The starting design is a 68-residue minibinder with three helices, two of which rest against its target, an EVE domain-containing protein from unclassified Candidatus Bathyarchaeota.

Target sequence: MNERYAFIIMIKEKWWNEFRRLNRSGRTTHCYVQGGWAPPKNAKLLFFYVVRPIGEIQGYAEFIERKVGKMEALWKEYRDESCLSDEQYDDLMRGRLNVTFIRFENLWEASKPIPLNNILMLLGINRMSRKGFYIDKVTADKLIEVME

Starting design: QKRLARVIFKIARRAMKLAQSGKGRKKVKKFAKKVAKAVKKGEDLSPLLRKAHRIYNKLMAKAQKAEQ

Predicted complex (target, then binder):
């Protein structure tokens, strides 16, 4: 059993909406940027929990890879996959020794977003972690079925 | 696997509605037949789900550009 088959990643509504818009316009590969070190190191799928006030999983994607490195070097290579402007990136990452780029593709928006209470019940947990969660394939398949 | 098959077929039906050409519709029909065969054989459907998403996303992107 692969206990790290998928990862539930936390995202603000603003950035989720930008990725949705970019994906609908034809961009297929995307990159989510976080300061410092951030999970997942590896997975098959990413599930996007859009934080409060939304509080729902609103979609998922195929994980490509995690890149951790220097702010300027990673931006030079992957900025076209981000949803951030140069100014936003500089503001958000300023002063960080390292940044984490989570590359993903094949973004799928849920037909039926999964509210927090249902997520907690399906996962058997009491609260969402700010750092996210690894989940196994059985759980990932359940999330996909519910959101269809 | 039966639940995953239902999801894949639902996506294929949505993709058919998005298709703007006979070529696009034929591709979706061929894909649906491939899924049906994989279900009958008991094959792992995860790669087919990912293919369904790619087909749908490509057709959605074409539909968006056509409206611009």
């Amino acid at each position: 059993m692969n206990e790290r088959y998928a990862f539930i990643i936390m995202i603000k509504e603003k950035w989720w909406n930008e990725f949705r818009r970019l994906n609908r316009s034809g961009r297929t590969t995307h990159c989510y940027v976080q300061g410092g070190w951030a999970p997942p190191k590896n997975a098959k799928l990413l599930f996007f929990y859009v934080v409060r006030p939304i509080g729902e999983i609103q979609g998922y994607a195929e994980f490509i890879e995690r890149k951790v490195g220097k702010m300027e070097a990673l931006w030079k290579e992957y900025r076209d996959e981000s949803c951030l402007s140069d100014e936003q990136y500089d503001d958000l990452m300023r002063g960080r020794l390292n940044v984490t780029f989570i590359r993903f593709e094949n973004l799928w928006e849920a037909s039926k977003p999964i509210p927090l209470n249902n997520i907690l019940m399906l996962l058997g947990i009491n609260r969402m972690s700010r750092k996210g969660f690894y989940i196994d394939k059985v759980t990932a398949d359940k999330l996909i079925e519910v959101m269809e | 696997q039966k639940r995953l098959a239902r999801v894949i077929f639902k996506i294929a039906r949505r993709a058919m509605k998005l298709a703007q050409s006979g070529k696009g519709r034929k591709k979706v029909k061929k894909f649906a037949k491939k899924v049906a065969k994989a279900v009958k054989k008991g094959e792992d459907l995860s790669p087919l789900l990912r293919k369904a998403h790619r087909i749908y996303n490509k057709l959605m992107a074409k539909a968006q550009k056509a409206e611009q």

Every structure and binding outcome here is a computer prediction, not a measurement.

The binder's helix 3 supplies most of the contacts. Its H53 and Y56 lie against target W108, its R54 and N57 hydrogen-bond to target N106, and its far end reaches target R24 and G26. From helix 1, R3 forms a salt bridge with target E145, V7 meets target E148, and I11 joins the group around W108. This design is the current lead until a candidate improves on it.

## Positions 10, 53 and 54

What happens to binding with K to N at position 10, H to Y at position 53 and R to Q at position 54?

Prediction: It likely drops sharply. In the current lead, K10 has no stable partner, H53 touches target Y60 and W108 and hydrogen-bonds to Y60, and R54 pairs with target E62. The candidate cannot be placed reliably on the target, and no single substitution can be blamed.

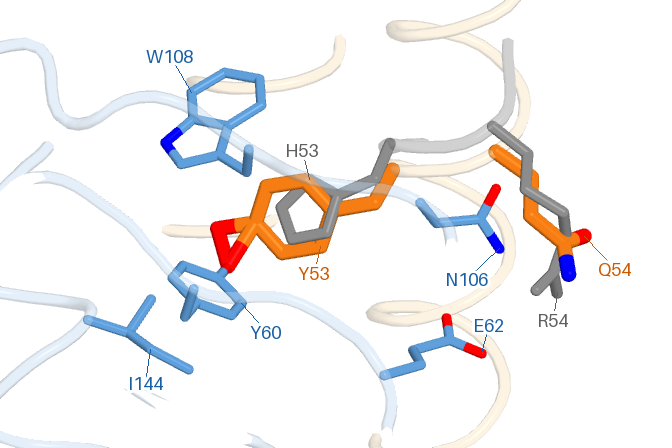
H to Y at position 53 and R to Q at position 54, with old side chains gray, new ones orange, and target Y60, E62, N106 and W108 blue. Only one of the repeated predictions is pictured each time, with dashes for its possible hydrogen bonds; the text follows the consensus of the predictions, so the two can differ.

## Position 61

Should A to S at position 61 count as a downgrade?

Prediction: No, it is essentially a lateral move. Serine keeps alanine's contact with target G26 and adds a hydrogen bond to its backbone. That bond may simply replace one with water.

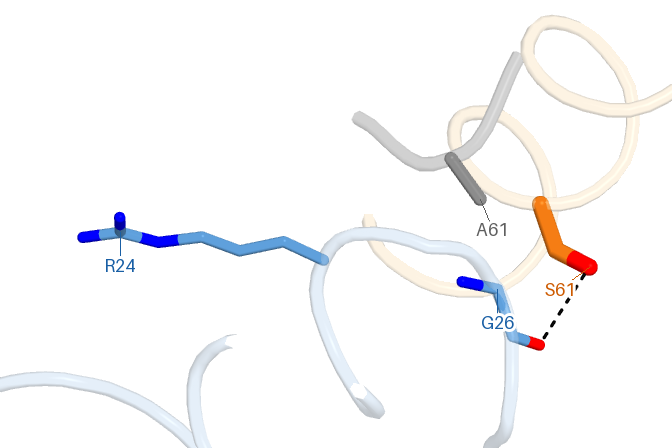
A to S at position 61, beside target R24 and G26.

## Position 65

Does K to S at position 65 enhance binding?

Prediction: No, binding is essentially unaltered. Near the end of helix 3, neither side chain holds a lasting contact with the target.

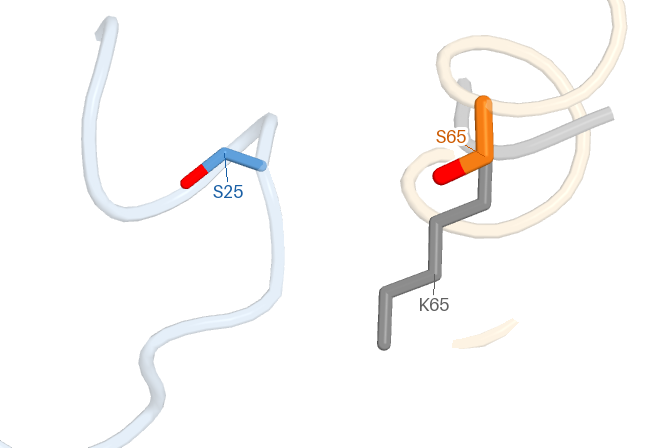
K to S at position 65, with target S25.

## Position 56

Will the candidate with Y to R at position 56 bind worse?

Prediction: Yes, far worse. Tyrosine rests against target W108, while the arginine candidate has no dependable placement. A flexible, charged side chain is probably a poor replacement for that aromatic packing.

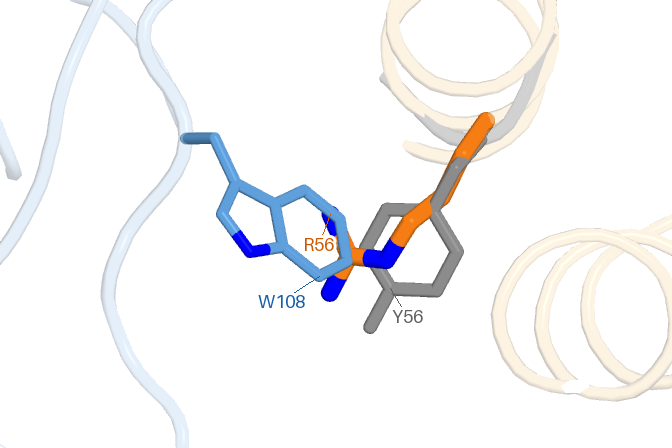
Y to R at position 56, beside target W108.

## Position 54

Would R to K at position 54 strengthen the binder's grip?

Prediction: No, binding stays roughly where it is. Lysine keeps the packing and backbone hydrogen bond with target N106 but loses the salt bridge to target E62, which suggests that the bridge is dispensable.

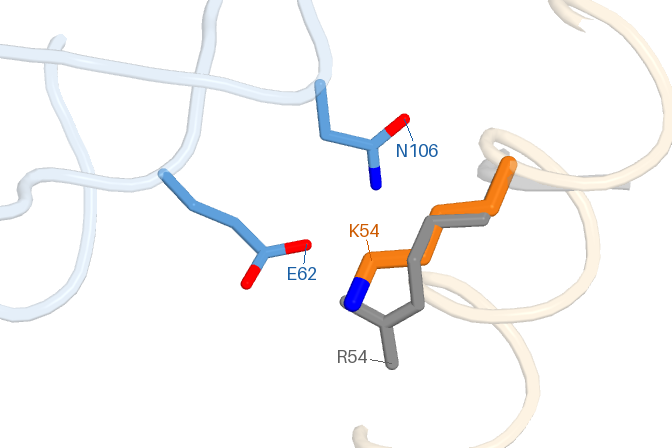
R to K at position 54, with target E62 and N106.

## Position 14

How does binding respond to R to K at position 14?

Prediction: It likely stays put. On helix 1, arginine grazes target W108, and lysine grazes target S111 instead, keeping the positive charge. Binder M60 loses its contact with target R24 at little apparent cost.

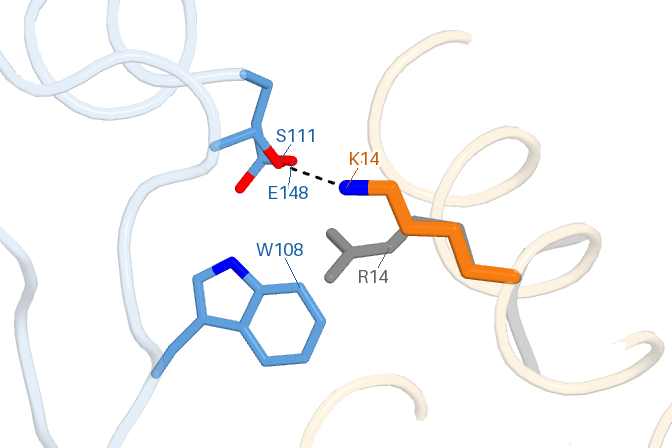
R to K at position 14, with target W108, S111 and E148.

## Position 53

Is H to S at position 53 a step down from the current lead?

Prediction: Yes, a large one. Histidine's ring fits against target Y60 and W108, and with serine no convincing bound arrangement emerges. Serine is probably too small to fill the space beside those aromatic rings.

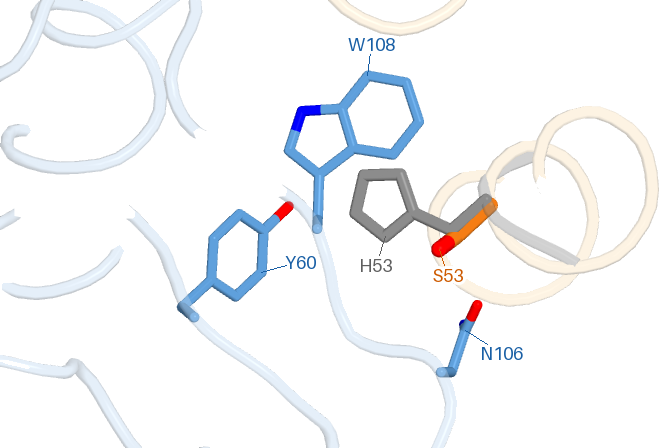
H to S at position 53, overlaid on the current lead's pose, with target Y60, N106 and W108.

## Positions 14 and 57

Is binding enhanced by R to E at position 14 together with N to D at position 57?

Prediction: No, it is greatly diminished. Binder N57 hydrogen-bonds to target N106 and the backbone of L107, and aspartate lacks its hydrogen-bond donor. That may matter, but the candidate's placement is uncertain, and the charge reversal at position 14 could also be responsible.

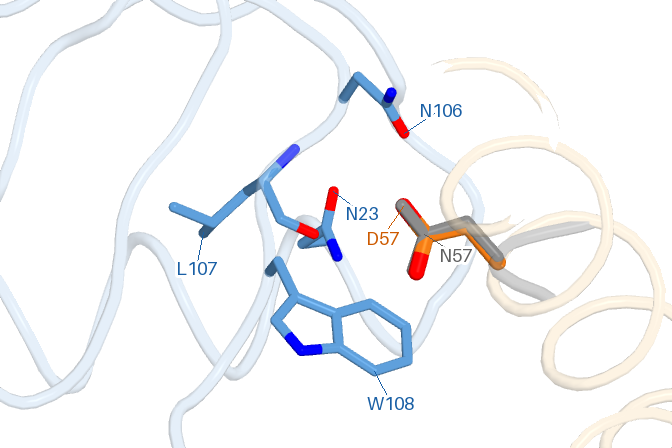
N to D at position 57, overlaid on the current lead's pose, with target N23, N106, L107 and W108.

## Positions 46, 53 and 54

Does the binder fare worse with S to Y at position 46, H to N at position 53 and R to T at position 54?

Prediction: Yes, much worse. The original residues engage target K137, Y60, W108, E62 and N106, and the new contacts cannot be modelled with confidence. Losing the H53 ring is a plausible cause, given the serine result, though it is not isolated here.

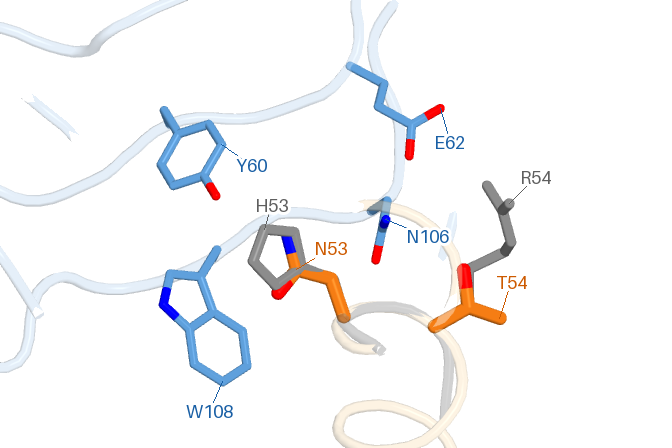
H to N at position 53 and R to T at position 54, overlaid on the current lead's pose, with target Y60, E62, N106 and W108.

## Positions 11, 54 and 60

Would I to M at position 11, R to Q at position 54 and M to E at position 60 tighten the grip?

Prediction: No, they weaken it. In the current lead, I11 meets target W108, R54 meets target E62 and N106, and M60 meets target R24. With no trustworthy structure for the candidate, the cause remains open.

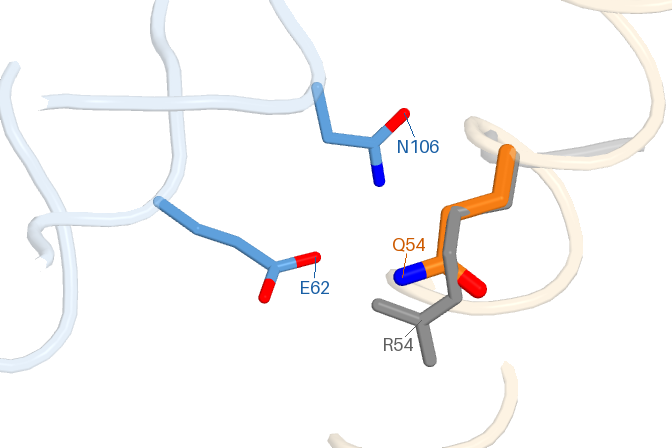
R to Q at position 54, with target E62 and N106.

## Positions 10 and 54

What do K to R at position 10 and R to Y at position 54 do to binding?

Prediction: It likely holds steady. Binder R10 gains a contact with target E148, while Y54 keeps only the backbone hydrogen bond to target N106. The E62 salt bridge again looks optional, although the substitutions could offset each other.

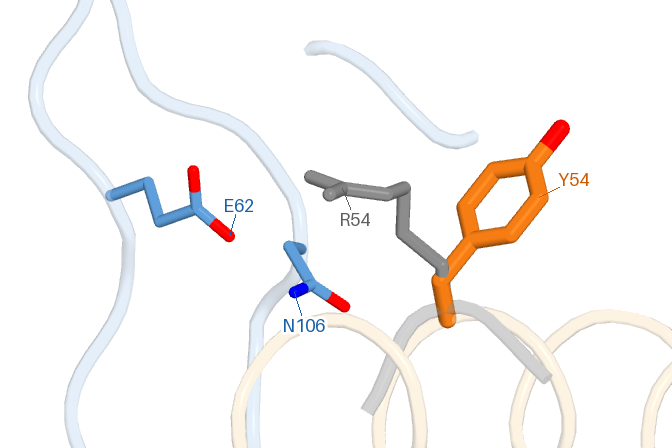
R to Y at position 54, with target E62 and N106.

## Position 7

Should we consider V to I at position 7 a downgrade?

Prediction: No, it is a large upgrade, and this candidate becomes the current lead. Both side chains lean on target E148, and isoleucine's extra carbon may fit more snugly. The contacts do not explain so large a gain: binder H53 loses its hydrogen bond to target Y60, and binder R50 approaches the similarly charged target K44.

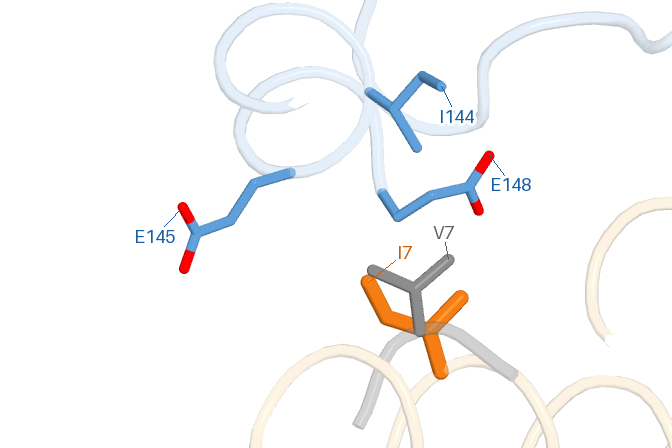
V to I at position 7, with target I144, E145 and E148.

## Position 64

Does Q to V at position 64 enhance binding?

Prediction: Yes, it does, and V64 joins I7 in the current lead. Valine only brushes target R24, where glutamine packs more fully, so the benefit may be indirect. Binder R14 now settles against target W108, and binder R50 no longer sits close to target K44.

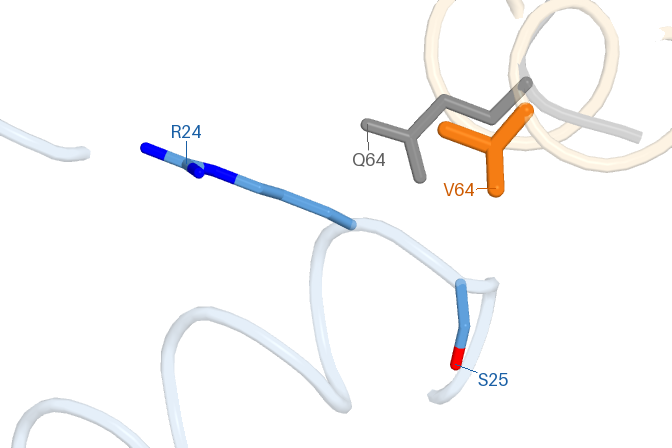
Q to V at position 64, beside target R24 and S25.

## Position 14 revisited

Is the candidate with R to E at position 14 alone going to bind worse?

Prediction: Yes, far worse. In the current lead, R14 lies against target W108 and hydrogen-bonds to target S111. Glutamate keeps neither contact, and binder M60 slips off target R24. Tryptophan's ring face favors positive groups, which could explain why lysine is tolerated earlier and glutamate is not here.

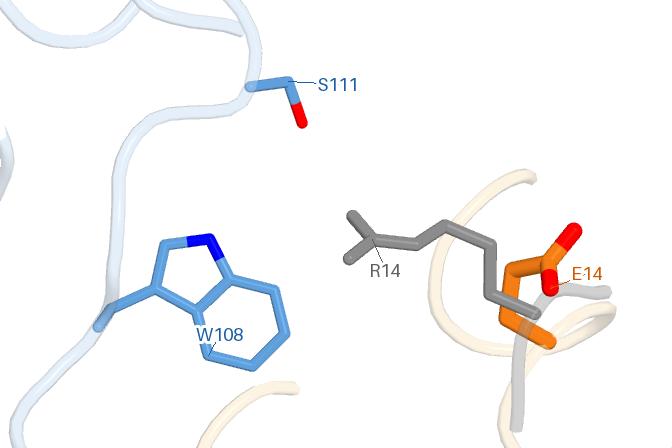
R to E at position 14, with target W108 and S111.

## Positions 28 and 50

Would V to I at position 28 and R to F at position 50 strengthen the grip?

Prediction: Yes, they strengthen it, and both carry forward. Position 28, on helix 2, has no lasting target contact either way. F50 keeps arginine's contacts with target E62 and N106 and adds target L45, so a neutral ring may better suit this partly hydrophobic patch. Binder D44 and S46 also pick up polar contacts with target K137, and binder L49 meets target I144. Neither substitution is tested alone.

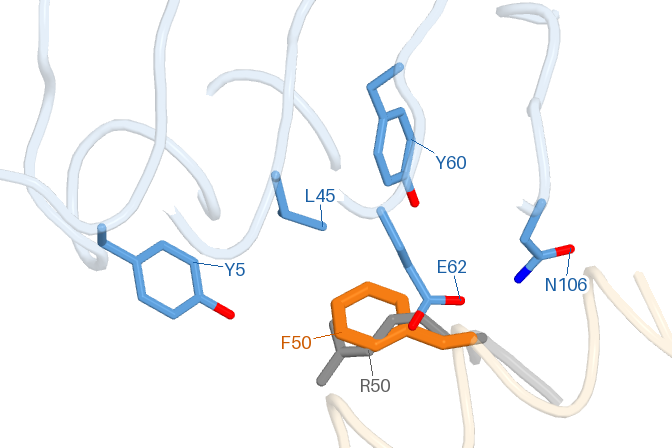
R to F at position 50, with target Y5, L45, Y60, E62 and N106.

## Positions 7, 27 and 60

What happens to binding with I to V at position 7, K to E at position 27 and M to Q at position 60?

Prediction: It likely goes up, and all three enter the current lead. Q60 rests against target R24, which methionine only skims, while position 27 stays off the interface. V7 keeps target E148 and trades E145 for I144. Nearby, binder L4 gains target D141 and I144, and binder R6 hydrogen-bonds to the backbone of target E145. This does not show that valine beats isoleucine, since the other substitutions could mask a cost.

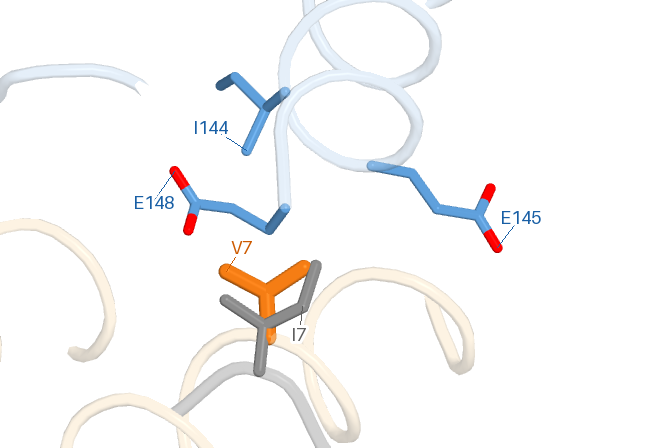
I to V at position 7, with target I144, E145 and E148.

## What the target wants

The best design overall is this last candidate: QKRLARVIFKIARRAMKLAQSGKGRKEIKKFAKKVAKAVKKGEDLSPLLFKAHRIYNKLQAKAVKAEQ

It differs from the start by E27, I28, F50, Q60 and V64, with position 7 back to valine. It is predicted to bind far better, through a confidently modelled interface.

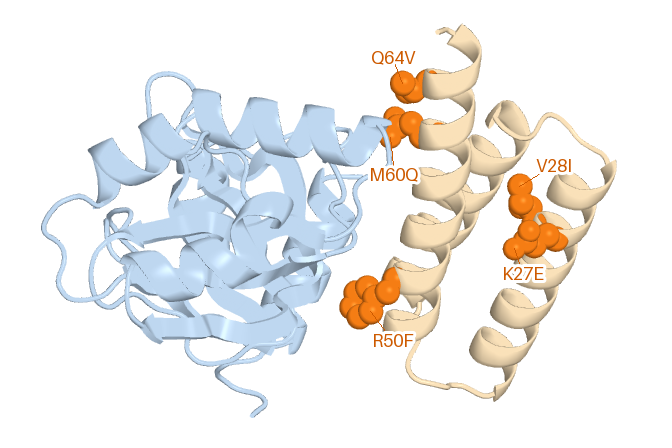
The final complex, with the target pale blue, the binder pale orange and side chains that differ from the start as orange spheres.

The predictions favor a binder that surrounds target W108, with rings at H53 and Y56, a hydrophobic side chain at position 11 and a positive one at position 14. Every improved design also keeps the N57 amide facing target N106 and L107. Shrinking H53, replacing Y56 with arginine and making position 14 acidic are the clearest things to avoid, and aspartate at position 57 is suspect.

Around that core, the predictions favor a branched hydrophobic residue at position 7 and valine at position 64. Phenylalanine at position 50, against target L45, and glutamine at position 60, against target R24, are favored as parts of combinations. Position 54 can give up its salt bridge, and serine at position 61 or 65 brings no predicted gain.